# What a nanobody needs to hold the Trp101 face of a bacterial acetyltransferase

A tryptophan on a surface strand is the landmark of this site. It offers a broad, flat, greasy face, while acidic residues lie to one side and arginines and a tyrosine to another. A binder therefore has to satisfy grease and both signs of charge at once. The target is [Ribosomal protein bS18]-alanine N-acetyltransferase from Actinobacillus delphinicola, an enzyme that acetylates the N-terminal alanine of a ribosomal protein. The binder is a nanobody that uses its CDR2 and its long CDR3.

Target sequence: MLEIRELKEEDMEQIFSIEEKAHLVPWSLGILKNSQGKNYCNLLLKDDENPVGFAICQKVLDEATLLNIAIDPVAQQHGNGTFLLNALLKRLKDEGIVTVWLEVRVTNEKAIHLYKKLQFEEKGKRKNYYPLPDGGREDAFVMARDLTS

Starting nanobody: QVQLVESGGGSVQAGGSLRLSCAASGKTSSIKVLGWFRQAPGKEREGVAALRTSDGKTYYADSVKGRFTVSLDNAKNTVYLQMNSLKPEDTALYYCAAEKIAWPPSLKPNHYDYWGQGTQVTVSA

Computed backbone of the complex, before any changes:
């Protein structure tokens, strides 16, 4: 059974394990711990008491930025990303957020497909934005979803 | 294609005020967000304040909230940073920056496409 609750400080070690497995260049544990506070909407996704995903989202005025979202690889391709992101968008809309923004590696075709299915639209591109493991860099798409419609 | 020129820096005693100006020229219609950043010796560049040009929304670093105000004069293509109640910790080289994407006002340096040369602010104890 999938359940969503507020991501808390006590969850950070477990979600760090998911972060390391899910992302090409993972955030550090320190960055995860520093991405909390009153201006954040952070969610933990659980399956039968086991953490399987999380989202970190920062609110700025009536807009928000999805800074990080990850699903444990063993739980991917079961609609868990869609489930988590829909829950986040609903909570943000209920809080009066009118636009949600994100950045995504131009090569992350699965994530881009998911975001477009959830009505995010491409708004621009940042050149050489994301590091690569080999020391190079790649572009990011900037995407946004309007919540007022 | 956008040039940014800061002015208004100088020396002031703690508790004093300064107003920085940043004049934008070139293809200014492409500017969607304007930001102020600062860098003290031996530290990384940090965001101070930002303003989105379309709706005037602003965002401030916690360290300057209530003391600094960012504003825009569209007719002059000039963004201002009013700095009140200055502290020695505010001593830094202050940069103006501009972004082409109408992102929420951002304090992340890597969101900005154009940068000025900087103006020095020095606050004495």
């Amino acid at each position: 059974m999938l359940e969503i609750r507020e991501l808390k400080e006590e969850d950070m070690e477990q979600i760090f394990s998911i972060e390391e497995k899910a992302h090409l260049v993972p955030w550090s544990l320190g960055i995860l711990k520093n991405s909390q506070g009153k201006n954040y909407c952070n969610l933990l996704l659980k399956d039968d008491e086991n953490p399987v995903g999380f989202a970190i989202c920062q609110k700025v005025l009536d807009e928000a930025t999805l800074l990080n979202i990850a699903i444990d690889p063993v739980a991917q391709q079961h609609g868990n990303g869609t489930f988590l992101l829909n829950a986040l968008l609903k909570r943000l809309k209920d809080e009066g957020i009118v636009t949600v923004w994100l950045e995504v590696r131009v090569t992350n075709e699965k994530a881009i497909h998911l975001y477009k299915k959830l009505q995010f639209e491409e708004k621009g591109k940042r050149k050489n934005y994301y590091p690569l493991p080999d020391g190079g860099r790649e572009d990011a798409f900037v995407m946004a979803r309007d919540l007022t419609s | 294609q956008v040039q940014l020129v800061e002015s208004g820096g100088g020396s002031v005693q703690a508790g004093g005020s300064l107003r920085l100006s940043c004049a934008a020229s070139g293809k200014t219609s492409s500017i969607k967000v304007l930001g102020w950043f600062r860098q003290a010796p031996g530290k990384e560049r940090e965001g101070v304040a930002a303003l989105r040009t379309s709706d005037g929304k602003t965002y401030y670093a916690d360290s300057v909230k209530g003391r600094f105000t960012v504003s825009l004069d569209n007719a002059k293509n000039t963004v201002y940073l009013q700095m009140n109640s200055l502290k020695p910790e505010d001593t830094a080289l202050y940069y103006c920056a501009a972004e082409k994407i109408a992102w929420p006002p951002s304090l992340k340096p890597n969101h900005y496409d154009y940068w000025g040369q900087g103006t020095q602010v020095t606050v004495s104890a």

Both chains are numbered sequentially from their first residue. Structures and outcomes alike are computed, not measured: each verdict comes from a predicted complex and how well its interface is rated.

The landmark is target Trp101. In the starting model, binder Trp103 and Pro104 lie against it. Binder Arg52 and Lys57 form salt bridges with target Glu63, and Lys57 also pairs with target Asp62. Binder Glu99 pairs with target Arg126, and binder Asn110 and His111 reach target Tyr129. Each trial below changes the parent, meaning the best design so far. Try guessing each result before reading on.

## The greasy stretch of CDR3

Trial 1 makes the mutation Ile101→Phe in CDR3. In the parent, Ile101 nestles against target Gly124, Arg126 and Val142. The mutant ranks lower than the parent, so Ile101 stays. The model no longer places residue 101 with confidence. A likely reason is size and shape: a flat ring may not fit where a compact, branched side chain does.

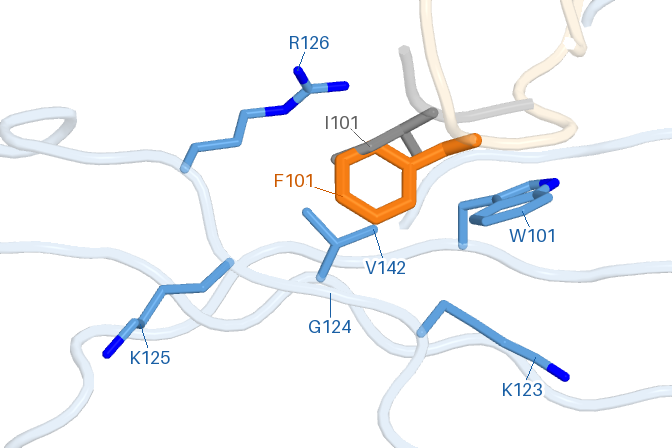
Ile101→Phe near target Trp101, Gly124, Arg126 and Val142, with the old side chain in gray, the new one in orange and the target's residues in blue. The close-ups each come from a single predicted structure, whose polar contacts are dashed; only those that persist from model to model count as bonds in the text.

Trial 2 turns to the neighboring aromatic with Trp103→Met. Trp103 covers a lot of ground, touching target Thr65, Trp101, Leu102, Glu103 and Val142. By the model, the mutant is more likely to bind, and Met103 becomes part of the parent. The new side chain keeps only Trp101 and Val142. Nearby, binder Pro104 gains contact with target Val60 while binder Tyr59 loses it. Fewer contacts and a better rank don't obviously go together, so the contacts leave this gain unexplained.

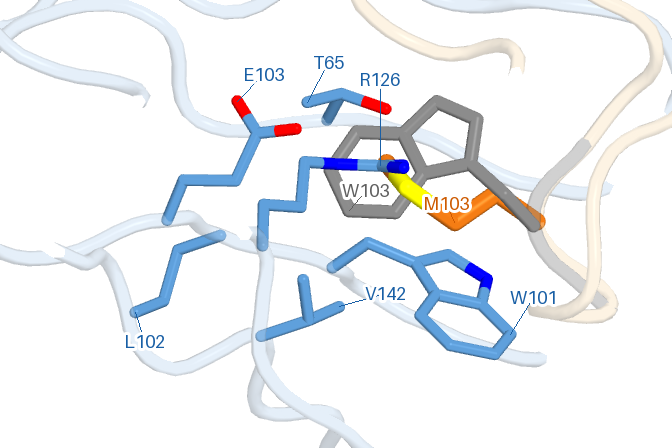
Trp103→Met beside target Trp101, Glu103 and Val142.

## The Tyr129 corner and the middle of CDR3

Trial 3 moves to the far end of CDR3 with Asn110→Phe. Asn110 is a small polar residue resting on target Tyr129. This mutation is predicted to weaken binding, and the parent is unchanged. Phe110 still touches Tyr129, so the contact itself isn't lost. Elsewhere, binder Asp55 now sits close to target Glu63, an unfavorable meeting of two negative charges. The larger ring may simply be too bulky for this corner.

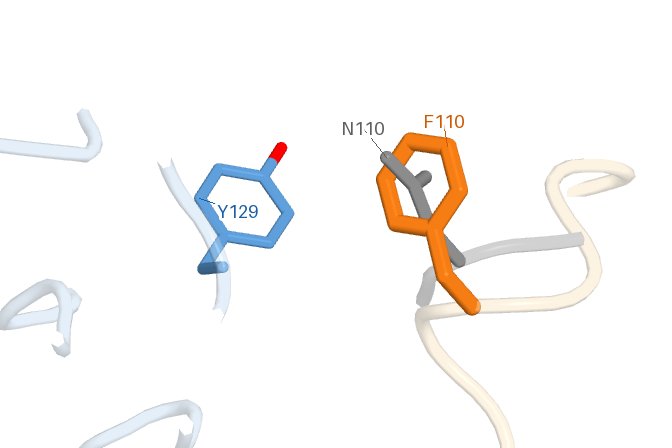
Asn110→Phe against target Tyr129.

Trial 4 tests Pro105→Met. Pro105 has no lasting contact with the target in the parent, so this looks like a free position. Even so, the mutant ranks lower and is dropped. Met105 only grazes target Val60; binder Tyr59 picks up Val60, and binder Pro104 lets go of it. Proline is rigid and methionine is flexible, so the loop may be held less firmly after the swap.

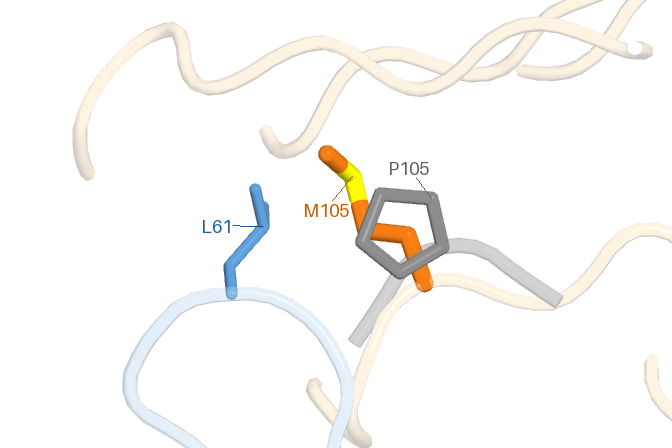
Pro105→Met near target Leu61.

Trial 5 introduces a charge with Ala102→Arg. Ala102 is tiny and makes only slight contact with target Trp101. The mutant is less likely to bind, by the model, and alanine remains in the parent. Arg102 does form a salt bridge with target Glu63, which makes this a useful lesson: an added salt bridge doesn't guarantee a better design. Glu63 already has positive partners in binder Arg52 and Lys57, so a further one may add little while a bulky chain crowds the loop.

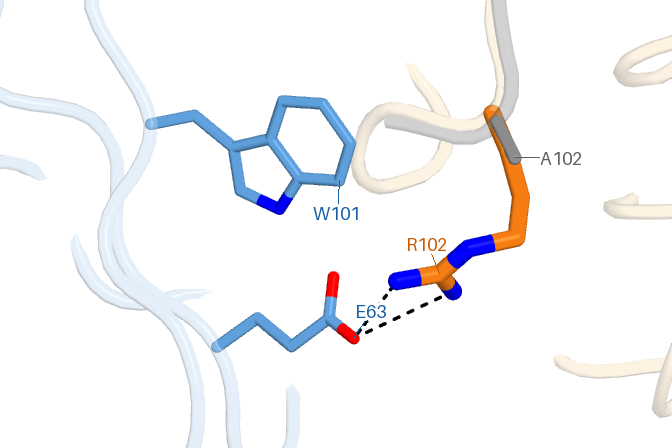
Ala102→Arg between target Glu63 and Trp101.

## The charge pairs at Glu63 and Arg126

Trial 6 goes to CDR2 with Arg52→Ser. Arg52 makes a salt bridge with target Glu63. Removing it is predicted to diminish binding severely, and the parent keeps its arginine. Ser52 is not placed reliably in the model. Serine is short and uncharged, so it can't replace the salt bridge, and that loss is the probable cause.

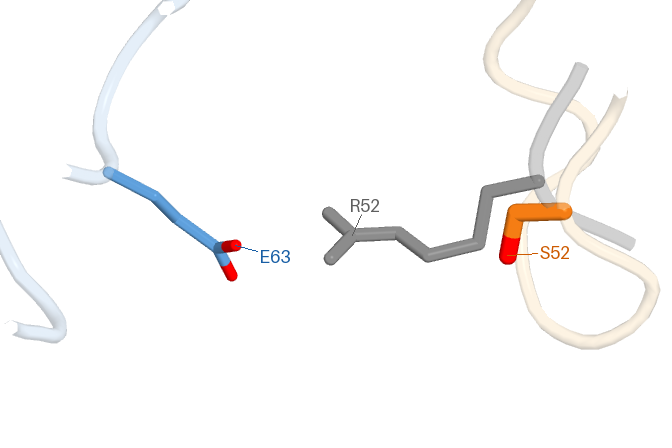
Arg52→Ser opposite target Glu63.

Trial 7 combines two CDR3 mutations, Glu99→Arg and Pro104→Met. Glu99 pairs with target Arg126, while Pro104 leans on target Val60, Glu63 and Trp101. The double mutant ranks far lower, and neither change is kept. The model settles on no trustworthy position for either new side chain. Placing a positive residue where Arg126 had a negative partner is a plausible cause, but the two mutations came together and this trial can't divide the blame.

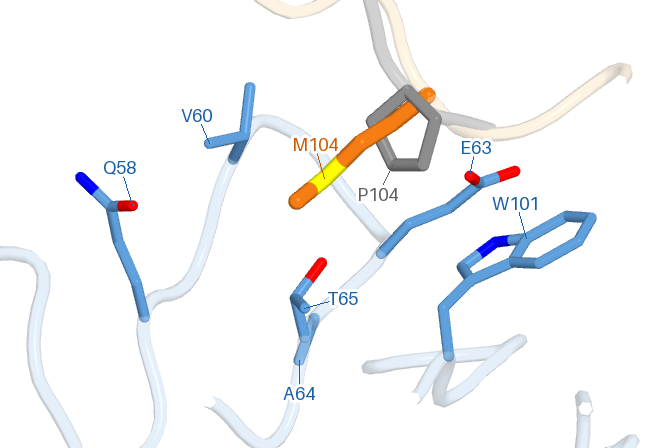
Pro104→Met near target Val60, Glu63 and Trp101.

Trial 8 keeps the sign of the charge at the same position with Glu99→Asp, one carbon shorter. Glu99 still has its salt bridge with target Arg126 in the parent. This mutation is predicted to strengthen binding, and Asp99 joins Met103 in the parent. Asp99 keeps the salt bridge, consistent with a need for negative charge here. Why the shorter acid does better than the longer one isn't visible in the contacts, especially as binder Asp55 again comes close to target Glu63.

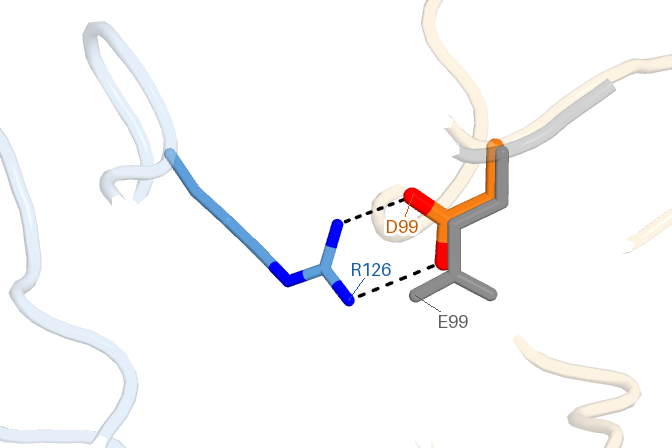
Glu99→Asp facing target Arg126.

## Tyr129 again, then the acidic patch

Trial 9 returns to the tyrosine corner with Asn110→Tyr, a ring that carries a polar hydroxyl. Asn110 rests on target Tyr129, as before. The mutant ranks below the parent, and asparagine stays. Tyr110 still touches Tyr129, and binder Tyr59 gains contact with target Val60, yet neither helps enough. Since phenylalanine also falls short here, the bulk common to both rings is a reasonable suspect.

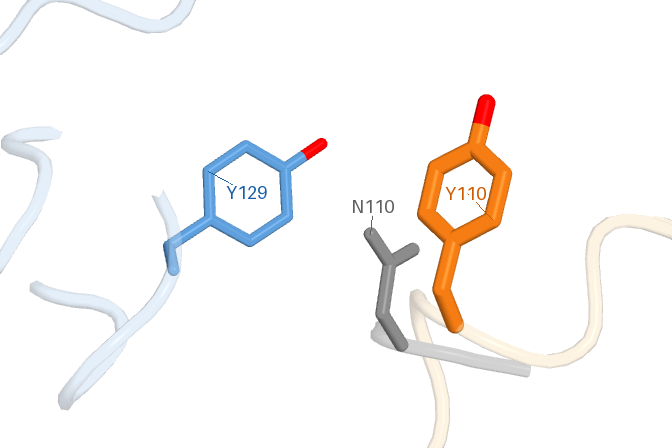
Asn110→Tyr against target Tyr129.

Trial 10 exchanges one positive residue for another in CDR2: Lys57→Arg. Lys57 touches target Leu61 and forms salt bridges with target Asp62 and Glu63. The mutation is predicted to boost binding, so the parent now carries Arg57, Asp99 and Met103. Arg57 repeats all three contacts, while binder Pro104 loses target Val60. Arginine spreads its charge over a wider group than lysine does, which may suit a pair of neighboring acids.

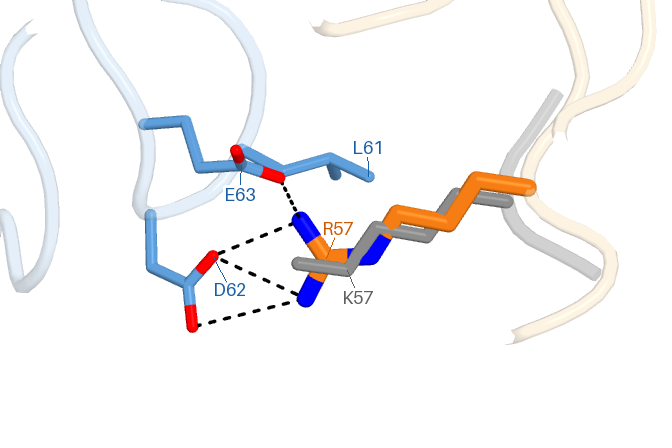
Lys57→Arg by target Leu61, Asp62 and Glu63.

Trial 11 pairs Arg52→Asp with Pro104→Ala. In the parent, Arg52 bridges to target Glu63, and Pro104 lies against target Glu63 and Trp101. Predicted binding drops steeply, and both mutations are discarded. Neither new residue has a dependable position. Asp52 would set a negative charge toward an acidic patch, a likely problem, though the loss of proline's bulk can't be ruled out as a contributor.

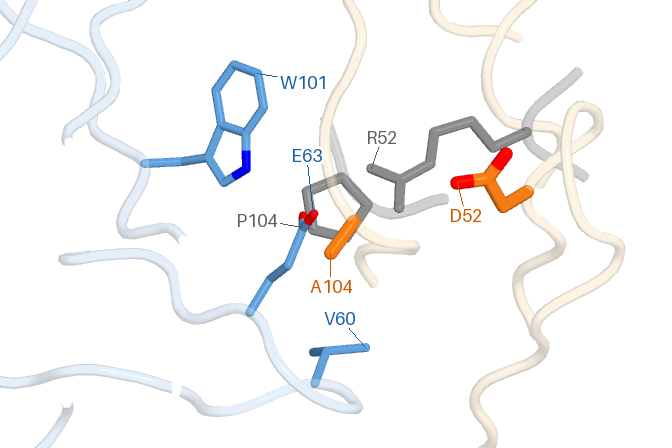
Arg52→Asp and Pro104→Ala near target Val60, Glu63 and Trp101.

Trial 12 changes position 52 alone, with Arg52→Gly. The residue at stake is again the salt-bridge partner of target Glu63. The mutant is much less likely to bind, by the model, and Arg52 remains. Gly52 has no lasting contact with the target. Binder Pro104 regains target Val60, and the close approach of binder Asp55 to Glu63 disappears, but these apparent improvements don't rescue the design. As with serine, the missing positive charge is the simplest explanation.

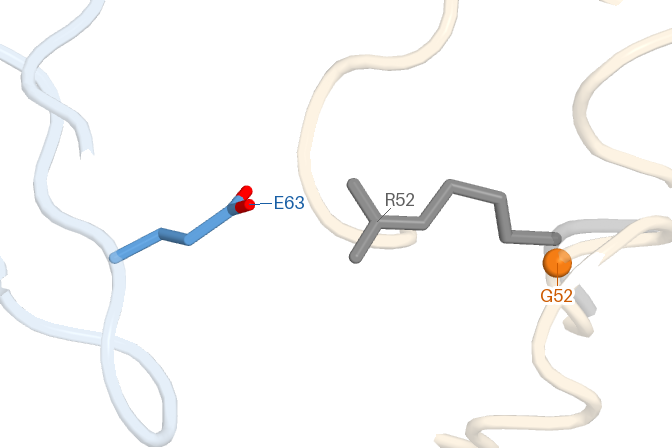
Arg52→Gly opposite target Glu63.

## CDR3 across Arg126 and Trp101

Trial 13 joins Asp99→Arg to Ile101→Leu. Asp99 holds a salt bridge with target Arg126, and Ile101 packs against target Gly124, Arg126 and Val142. The pair ranks far below the parent and is rejected. Leu101 preserves every contact of Ile101, whereas Arg99 now sits close to Arg126, positive beside positive. Binder His111 also loses its hydrogen bond to target Glu103. Charge repulsion is the likelier culprit, though leucine was never tried alone.

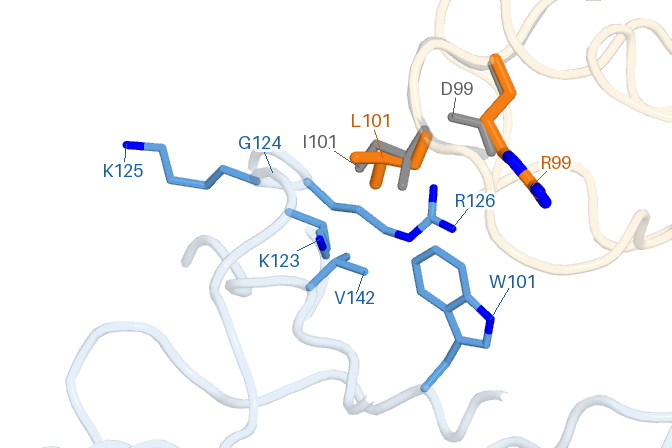
Asp99→Arg and Ile101→Leu near target Gly124, Arg126 and Val142.

Trial 14 puts two aromatics side by side: Met103→Phe and Pro104→Tyr. Met103 touches target Trp101, Glu103 and Val142, and Pro104 touches target Glu63 and Trp101. Together they are predicted to strengthen binding, and both enter the parent. Phe103 concentrates on Trp101. Tyr104 spreads over Val60, Glu63, Ala64, Thr65 and Trp101 and adds a hydrogen bond to target Gln58.

The whole pose shifts as well. Binder Arg52 now reaches target Asp62 as well as Glu63, and binder Tyr59 contacts target Val60 and hydrogen-bonds to target Asn39. In exchange, Arg57 gives up both its salt bridges. The broad contact of Tyr104 is an appealing reason for the gain, but the mutations aren't separated.

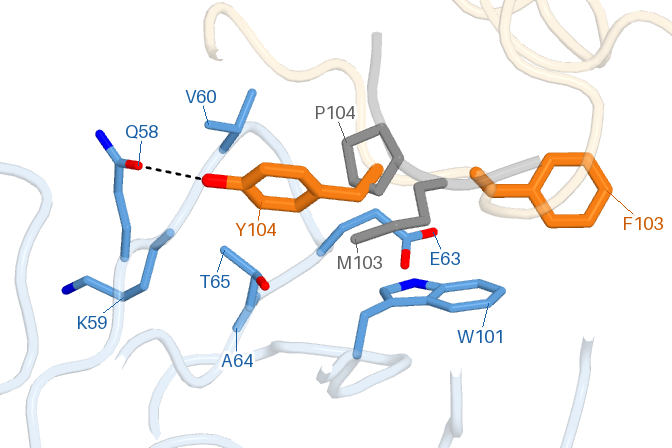
Met103→Phe and Pro104→Tyr around target Gln58, Val60, Glu63 and Trp101.

Trial 15 combines Arg52→Asn with Asp99→Glu. Arg52 now bridges to both target Asp62 and Glu63, and Asp99 to target Arg126. The double mutant is predicted to bind far more weakly, and the parent stands. Neither replacement is confidently positioned. Asparagine is polar but uncharged, so it can't form Arg52's salt bridges. Glutamate did pair with Arg126 in the starting model, which points suspicion toward position 52 without proving it.

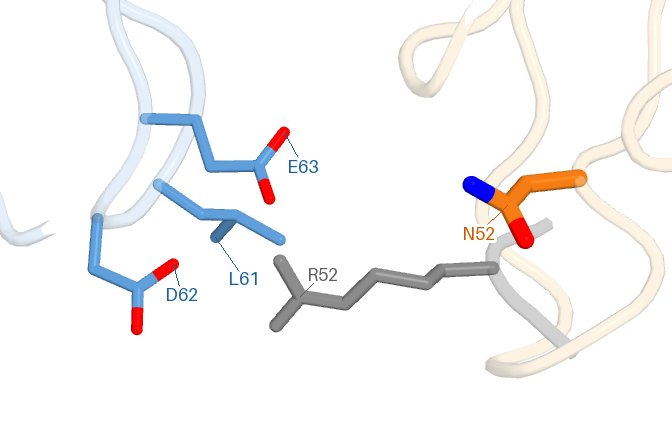
Arg52→Asn near target Leu61, Asp62 and Glu63.

## The final interface and what this target wants

The best design carries Lys57→Arg, Glu99→Asp, Trp103→Phe and Pro104→Tyr, and ranks far above the starting nanobody.

Final nanobody: QVQLVESGGGSVQAGGSLRLSCAASGKTSSIKVLGWFRQAPGKEREGVAALRTSDGRTYYADSVKGRFTVSLDNAKNTVYLQMNSLKPEDTALYYCAADKIAFYPSLKPNHYDYWGQGTQVTVSA

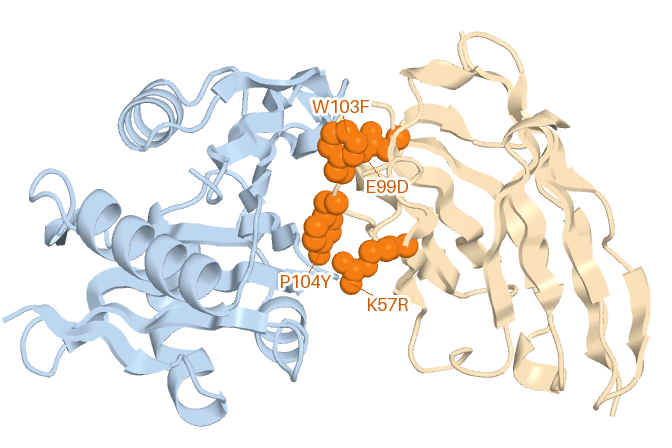
The whole final complex, with the target in pale blue, the binder in pale orange and the side chains that differ from the start as orange spheres.

The predictions favor a binder that matches charge at two points and lays CDR3 across Trp101 between them. The firmest lesson is at binder position 52, which wants arginine facing target Asp62 and Glu63. Serine and glycine each fail badly on their own, and aspartate and asparagine fail in pairs. At position 57, arginine is favored over lysine, although its salt bridges are absent from the final model, so its role there is less certain.

Position 99 wants a negative charge for target Arg126, with aspartate preferred to glutamate. Arginine appears there only in designs that do much worse, always with a second mutation.

Between these charges, isoleucine suits position 101 better than phenylalanine, and small Ala102 beats arginine. Phenylalanine at 103 with tyrosine at 104 is the favored combination over Trp101, but only as a pair. Pro105 is worth keeping even where it seems idle; in the final model it touches target Val60, Leu61 and Glu63. At position 110, asparagine outdoes both aromatic rings, and it hydrogen-bonds to target Tyr129 in the final model.

What to avoid, then, is losing the positive charge at 52, putting a positive charge near Arg126, and assuming that an extra ring or salt bridge must help. Whether the final design truly binds remains a question for experiment.